# Substitutions at the interface between a nanobody and a DUF4440 protein

A loop phenylalanine, flanked by strands, marks the site examined here on the DUF4440 domain-containing protein from Mammaliicoccus sciuri. The binder is a nanobody (VHH), numbered sequentially along its chain rather than by an antibody scheme. All structures and binding outcomes below are computed predictions, not measurements.

Target sequence: MDASNRKDKSFILNLLDEDFKEIGKSGRMIYKRDIEEGTLHTFDYEISDFIVEKIQKGIVLTTYELINKTDHITTKRSTLWIRKQSEWKMRFHQGTTVKK

Starting binder sequence: QVQLQESGGGLVQAGGSLRLSCTTSGFTEIIAVVSWFRQAPGEEREFVGAIGRSDGSTDYADSVKGRFTISRDNAKNTFYLQMNSLKTEDTAVYYCAALFAGFINIPNPGLYQYWGQGTQVTVSS

Computed backbone of the complex, before any changes:
């Protein structure tokens, strides 16, 4: 896997289910179309406390803590994954800022 | 849960070769990338190379390009690091690590959720 391809918008979009949605920090809903039309940003992150919970066959919840190493802002994240045709796709994502 | 275990480390003469194995178990379907890192005494972990679990694409640190090759056997849930033309500077504890989907900075060890315990590689002159 080429590191330059890891920043490619098409790689990120391939992980998203067609019905993907995300709740942003301000409460704004973000849909797959918004990511297709927007600019992809890369940041230097660190994660901890990564937990995978199998809700049922083909449905997984992941939760973790994410630190943006540039501004030292910490968020807790949740992602709901669904399995479609042997691939795992993001169905829902939300981050919540951790107050220090 | 995902577990990783390295094997195949040992003592080898400079110019020699060694193959490391990383066996994965548990809910391995969530693994997007398996990478090798290494750590010499008193140093931070250094990215060695990565392989995509489903597409088999690879990437390598400049210090090992042309000498090291990463491969996979998905039927055995096993990933290999073939190390050729070994140098004394390659002496380190070697770790395999697994990255779940949705993360994009592959050389950053802080993004890897699952790590093996490490296997020592010592290259003598």
């Amino acid at each position: 896997m080429d590191a330059s391809n890891r920043k490619d918008k098409s790689f990120i979009l391939n992980l998203l289910d067609e019905d993907f949605k995300e709740i942003g920090k301000s409460g704004r809903m973000i849909y797959k179309r918004d990511i297709e039309e927007g600019t992809l940003h890369t940041f230097d992150y660190e994660i901890s406390d990564f937990i995978v919970e199998k809700i049922q066959k083909g449905i997984v919840l992941t939760t973790y803590e994410l630190i943006n190493k540039t501004d030292h802002i910490t968020t807790k994240r949740s992602t709901l994954w669904i399995r479609k045709q042997s691939e795992w796709k993001m169905r829902f994502h939300q981050g919540t800022t951790v107050k220090k | 849960q995902v577990q990783l275990q390295e094997s195949g480390g040992g003592l080898v003469q400079a110019g020699g070769s060694l193959r490391l194995s990383c066996t994965t178990s548990g809910f391995t379907e969530i693994i997007a990338v398996v990478s090798w890192f290494r750590q010499a005494p008193g140093e931070e972990r250094e990215f060695v190379g990565a392989i995509g679990r489903s597409d088999g694409s690879t990437d390598y640190a400049d210090s090992v390009k042309g000498r090291f090759t990463i491969s996979r056997d998905n039927a055995k849930n096993t990933f290999y690091l073939q190390m050729n033309s070994l140098k004394t500077e390659d002496t380190a504890v070697y770790y395999c690590a697994a990255l779940f989907a949705g993360f994009i900075n592959i050389p950053n060890p802080g993004l890897y959720q699952y790590w093996g315990q490490g296997t020592q590689v010592t290259v003598s002159s």

That phenylalanine is target F50, which lies against the binder's CDR3 loop in the starting model. CDR3 also reaches the target's strands at Y45, I47, Y64 and W81 and its helical residues F11 and I12, while CDR1 meets target V52, V60, R83 and W88. Each variant makes one substitution in the baseline, meaning the best design so far, and is compared with it.

## CDR3 around target F50

Q113L, in CDR3, reads as a probable loss in predicted affinity. Binder Q113 rests against target I47 and F50, nonpolar neighbors that might seem to suit leucine. The variant cannot be placed reliably on the target, however, so there are no new contacts to explain the loss. The starting design remains the baseline.

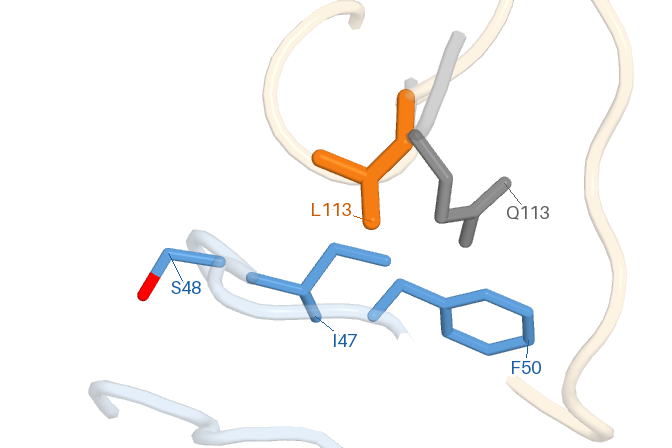
Binder Q113L is shown with the old side chain in gray, the new one in orange and target I47, S48 and F50 in blue. Dashes in these pictures mark polar contacts in a single prediction; the discussion ignores those that don't recur across predictions.

With F100L in CDR3, computed affinity decreases relative to the baseline. Binder F100 lies against target F50, T62 and W81, whereas the leucine variant yields no dependable model of the complex. Leucine is still hydrophobic but is smaller and lacks a flat ring, which may matter among aromatic neighbors. The binder keeps F100.

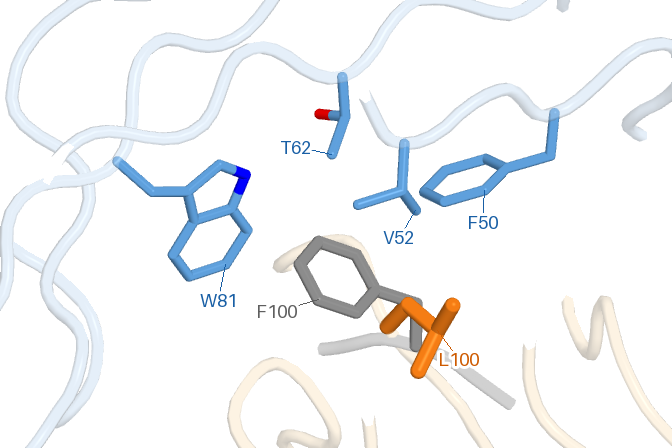
Binder F100L is shown with target F50, V52, T62 and W81.

## CDR2, CDR1 and the target's N-terminal region

Against the baseline, the CDR2 variant S57V roughly ties on predicted affinity. Neither serine nor valine makes a persistent contact with the target. Elsewhere, binder D59 gains a salt bridge to target K7 while binder E29 loses one to target R83, changes that may offset each other. The substitution is not carried forward.

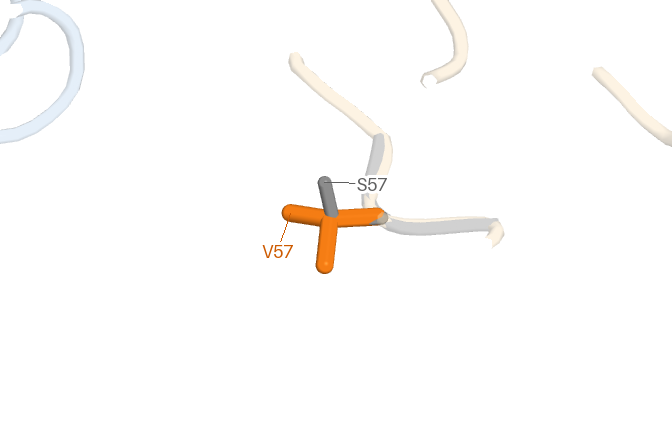
Binder S57V is shown with the old binder laid onto the new pose and no target residue near enough to draw.

A32D, in CDR1, is predicted to improve binding. Alanine has no lasting target contact here, but aspartate forms a salt bridge with R6 in a target helix. Binder D59 also comes to rest on target M1, and binder I106 and P107 on target A3. Pairing a carboxylate with the positively charged arginine plausibly helps secure the target's N-terminal region against the binder. The A32D variant becomes the baseline.

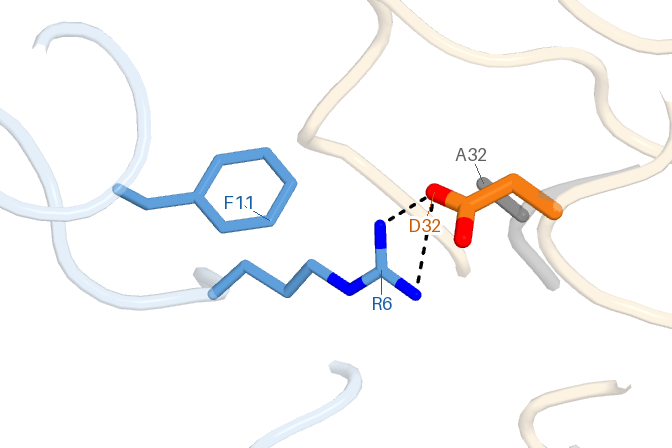
Binder A32D is shown with target R6 and F11.

## CDR3 along the strand and helical surfaces

With Q113P in CDR3, the modelled interface is likely better than that of the baseline. In this baseline, the glutamine touches target I47, S48 and F50 and hydrogen-bonds to the backbone of target D49. Proline retains only the contacts with I47 and F50, and binder E29 loses its salt bridge to target R83, so the contacts do not explain the gain. Since leucine fares poorly at this position, proline's restriction of the backbone is a more plausible cause than hydrophobicity alone. Q113P joins A32D in the baseline.

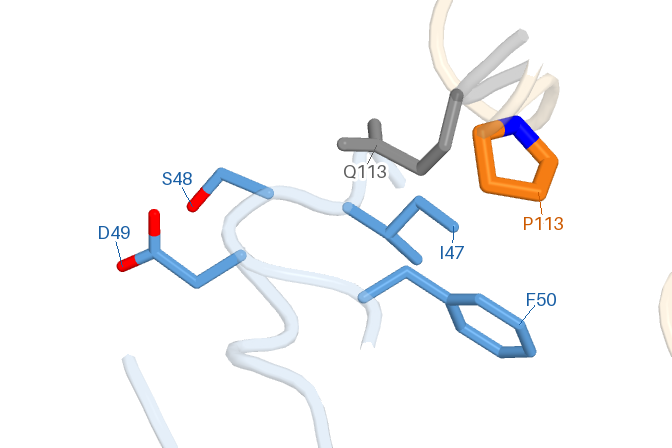
Binder Q113P is shown with target I47, S48, D49 and F50.

I104F, in CDR3, amounts to a roughly neutral change in predicted binding. Isoleucine contacts target R6, K7 and F11. Phenylalanine keeps R6 and F11, leaves K7 and reaches target I12 and L15. The larger side chain appears to trade one part of the helical surface for another without net benefit, and the binder keeps I104.

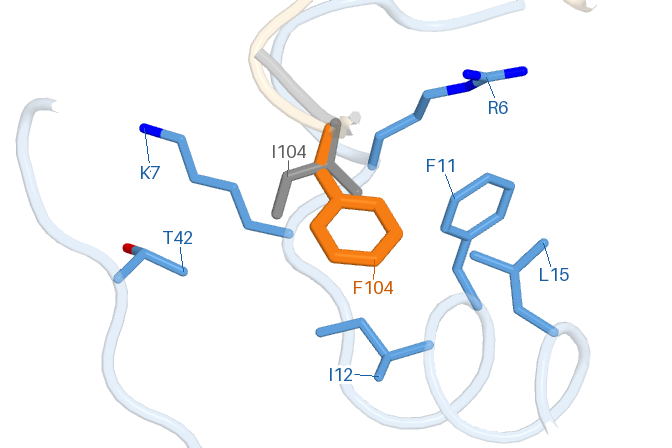
Binder I104F is shown with target R6, K7, F11, I12, L15 and T42.

The prediction for L111V, also in CDR3, is a probable loss in affinity. Leucine spans target Y45 and E46, whereas valine touches only Y45. The shorter side chain presumably covers too little of this strand, and L111 stays in the binder.

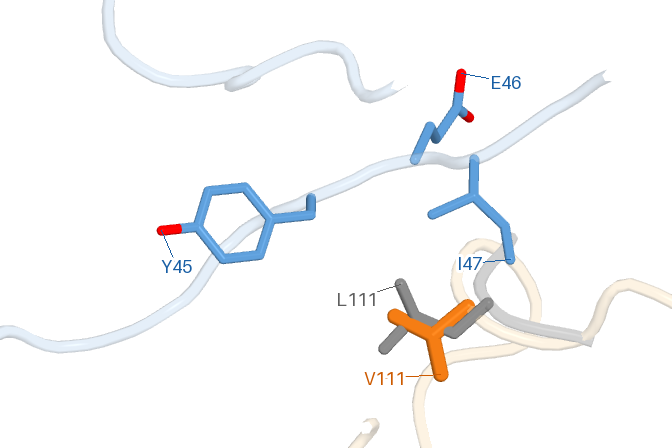
Binder L111V is shown with target Y45, E46 and I47.

## The surface around target V52

With F27V in CDR1, predicted affinity increases relative to the baseline. Phenylalanine contacts target V52, K54 and V60, and valine keeps V52 and K54. Around it, binder Q1 gains a backbone-to-backbone hydrogen bond with target V52, and binder I30 moves from target V52 to V60. Binder E29 gains a salt bridge to target K54 and loses a backbone hydrogen bond to target W88. The smaller side chain may give its neighbors room to settle against the strands. F27V is carried forward.

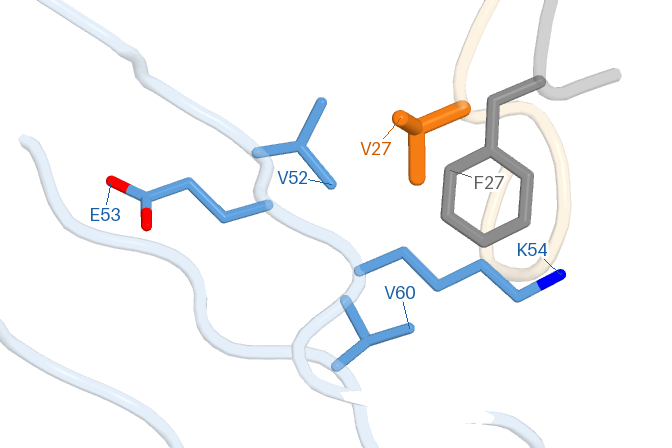
Binder F27V is shown with target V52, E53, K54 and V60.

Against the baseline, the CDR3 variant Y114I loses heavily on computed affinity. Tyrosine lies on target F50 and V52 and hydrogen-bonds to the F50 backbone, while isoleucine holds no consistent contact. Binder F100 also separates from target V52, binder F103 from target F50, and binder N108 from the backbone of target Y45. New contacts by binder Q1 and I30 do not compensate. Tyrosine's combination of a ring and a polar group may support a wider stretch of CDR3, and it is retained.

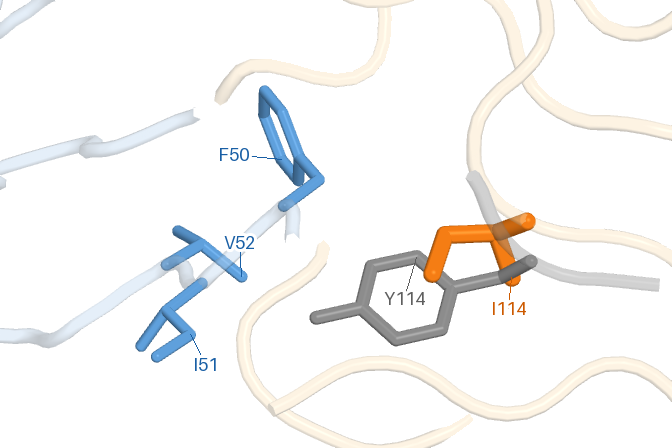
Binder Y114I is shown with target F50, I51 and V52.

## The middle of CDR3

I104T is expected to have little effect on binding. Threonine preserves the isoleucine's contacts with target R6 and K7 but not with F11, and binder P107 loses contact with target A3. Together with I104F, this suggests that the position tolerates some variation in both size and polarity. The baseline is unchanged.

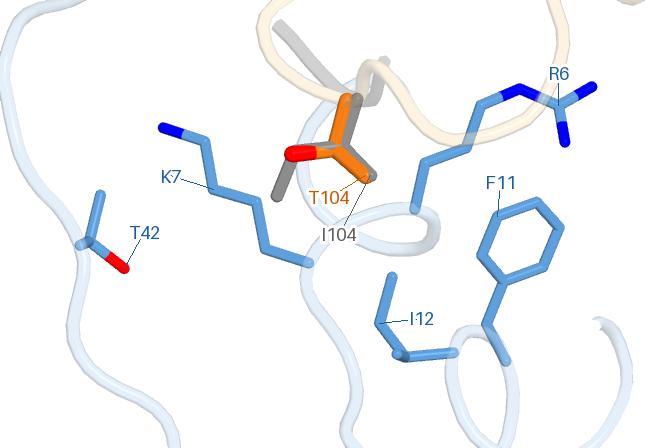
Binder I104T is shown with target R6, K7, F11, I12 and T42.

For F103V, the modelled interface is likely far worse than that of the baseline. The phenylalanine ring sits against target I47, F50 and Y64. Valine gives up all of this packing and makes only a backbone hydrogen bond to target R6. Despite some new contacts elsewhere, binder V27 also leaves target V52 and K54, and binder Q1 loses its hydrogen bond to V52. Valine is probably too small to fill this hydrophobic patch, so the binder keeps F103.

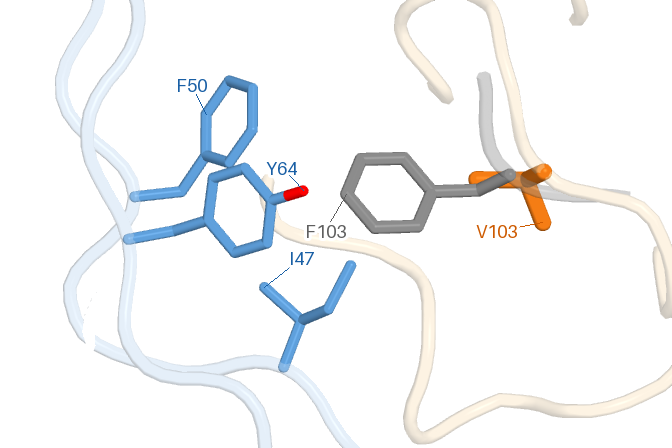
Binder F103V is shown with target I47, F50 and Y64.

F103M amounts to a large setback in predicted binding. Methionine still reaches target I47 and Y64 but misses F50. Binder Q1 loses its hydrogen bond to target V52 and binder I104 leaves target F11, although binder E29 regains its backbone bond to target W88. Since neither a short nor a long, flexible nonpolar side chain replaces phenylalanine, the patch seems to favor a broad, rigid ring. The variant is set aside.

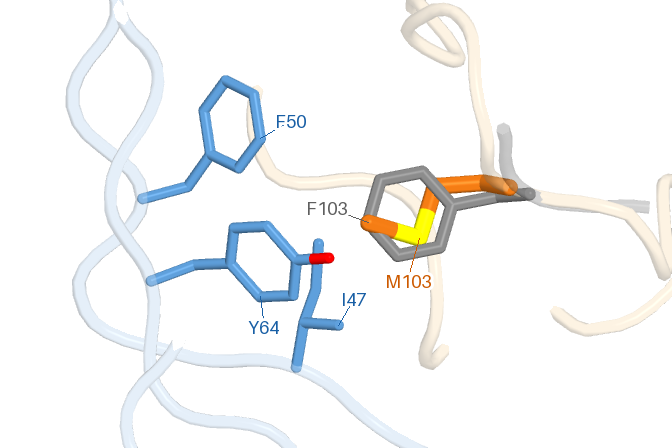
Binder F103M is shown with target I47, F50 and Y64.

## Target strands on either side of F50

V27H, in CDR1, reads as a probable large loss in predicted affinity. Valine rests on target V52 and K54, whereas histidine finds no stable partner. Binder Q1 loses its hydrogen bond to target V52, and binder I30 shifts from target V60 and W81 to V52. Valine outranks both phenylalanine and the more polar histidine, which suggests a preference for a compact nonpolar side chain. V27 stays in the baseline.

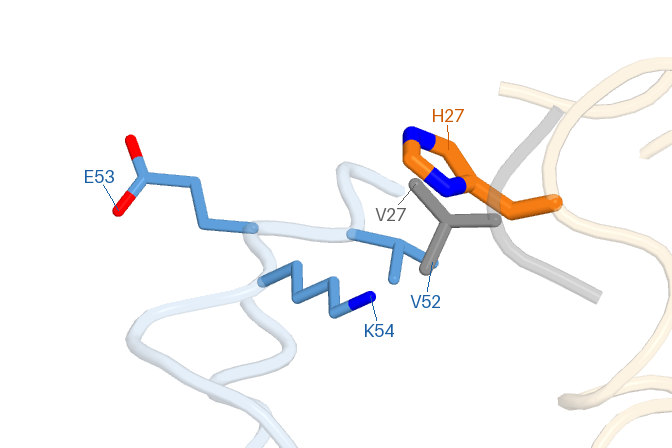
Binder V27H is shown with target V52, E53 and K54.

With G110I in CDR3, computed affinity falls far below that of the baseline. Glycine forms a backbone-to-backbone hydrogen bond with target I47. The variant has no reliably modelled binding position, leaving the cause uncertain. A branched side chain could block the close approach to the strand or disfavor a backbone shape that glycine allows. The binder retains G110.

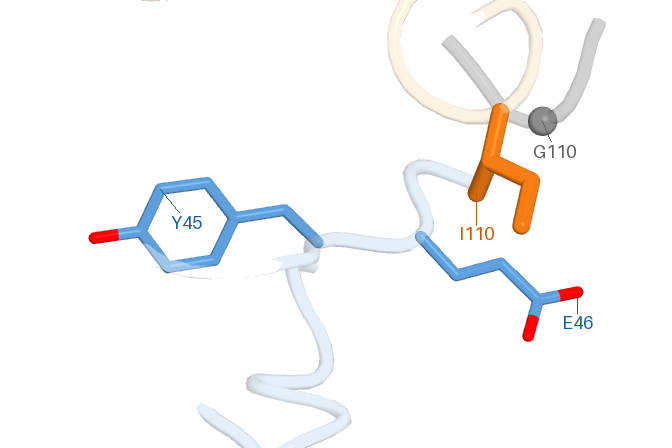
Binder G110I is shown with target Y45 and E46.

## Around target W81 and W88

Against the baseline, the CDR3 variant G102L loses on predicted affinity by a wide margin. Glycine only grazes target L15 and W81, while leucine presses against target W81 and M90. At the same time, binder I30 and A101 lose their own contacts with W81, and binder V27 leaves target K54. The added bulk appears to displace neighbors that already fit well, and the substitution is dropped.

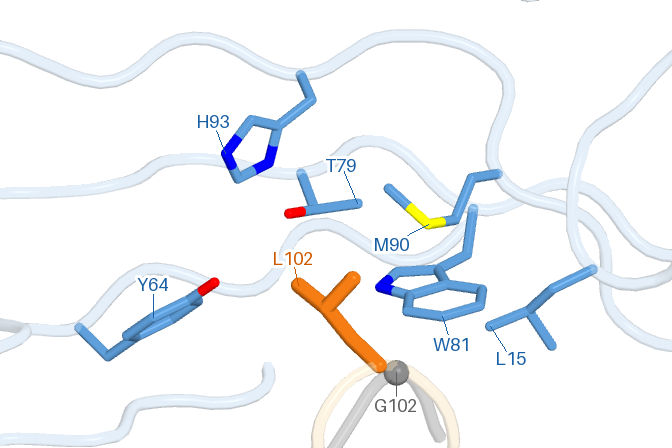
Binder G102L is shown with target L15, Y64, T79, W81, M90 and H93.

A101P, at the adjacent CDR3 position, is predicted to improve binding. Alanine and proline both lie against target W81, and the only added contact is a backbone hydrogen bond between binder E29 and target W88. Proline may fit well against the indole ring or hold the loop nearer its bound shape, but the contacts do not settle the cause. A101P enters the baseline.

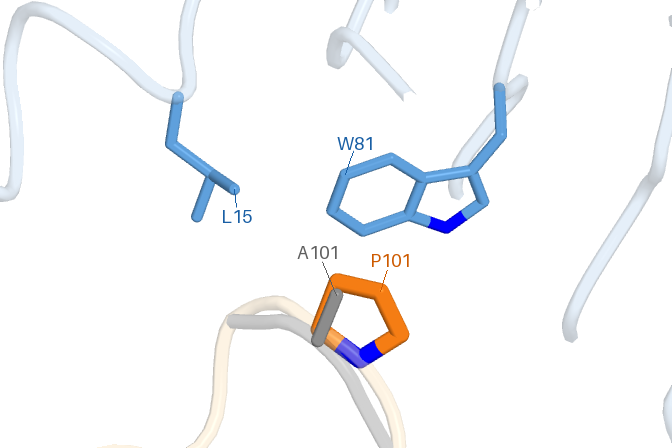
Binder A101P is shown with target L15 and W81.

With E29D in CDR1, the modelled interface is likely about equal to that of the baseline. Here glutamate and aspartate each form a salt bridge with target R83 and a backbone hydrogen bond to target W88. Shortening the side chain by a methylene group apparently leaves the charge within reach of the arginine. The binder keeps E29.

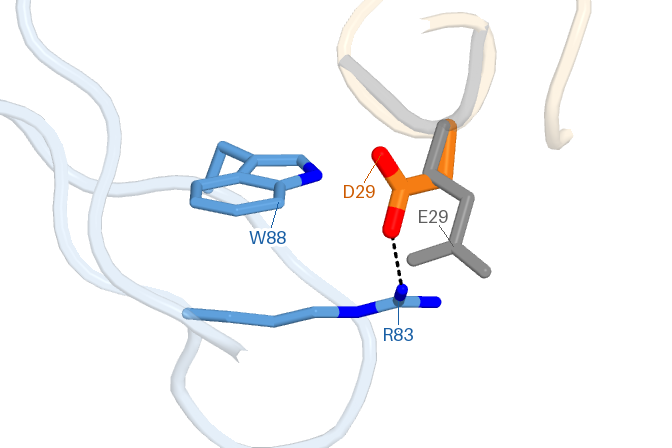
Binder E29D is shown with target R83 and W88.

## The whole interface

The best design overall carries F27V, A32D, A101P and Q113P. Its predicted binding is far better than that of the starting design, and its interface is modelled with confidence.

Final binder sequence: QVQLQESGGGLVQAGGSLRLSCTTSGVTEIIDVVSWFRQAPGEEREFVGAIGRSDGSTDYADSVKGRFTISRDNAKNTFYLQMNSLKTEDTAVYYCAALFPGFINIPNPGLYPYWGQGTQVTVSS

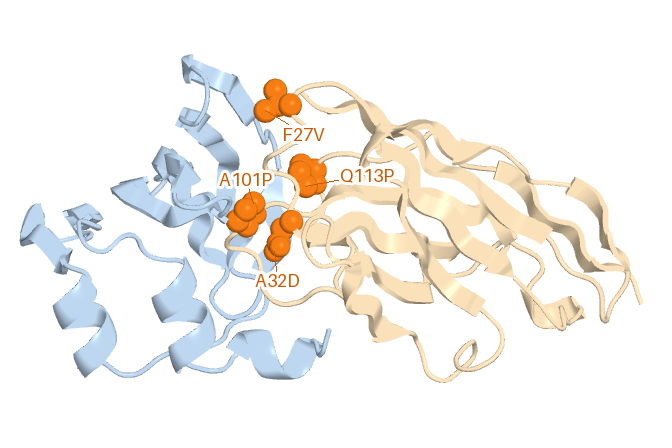
The final complex is shown with the target in pale blue, the binder in pale orange and the side chains that differ from the start as orange spheres.

The predictions favor a binder that surrounds target F50 with aromatic side chains. Binder F100 and Y114 cover target F50 and V52, with Y114 also bonding to the F50 backbone, and binder F103 spans target I47, F50 and Y64. Every nonaromatic replacement tried at these positions lowers predicted affinity, most sharply at 103 and 114. Along the target strand from Y45 to I47, the models favor glycine at binder position 110 for backbone pairing and the reach of leucine at 111.

Around this core, the predictions favor a compact nonpolar residue at binder position 27, aspartate at 32 opposite target R6, and proline at binder positions 101 and 113. There is more latitude elsewhere in the binder, where 29 accepts either acidic residue, 57 serine or valine, and 104 isoleucine, phenylalanine or threonine. On this evidence, the changes to avoid are removing the core aromatic rings, adding bulk at binder G102 or G110, shortening L111, and placing leucine at 113 or an aromatic ring at 27.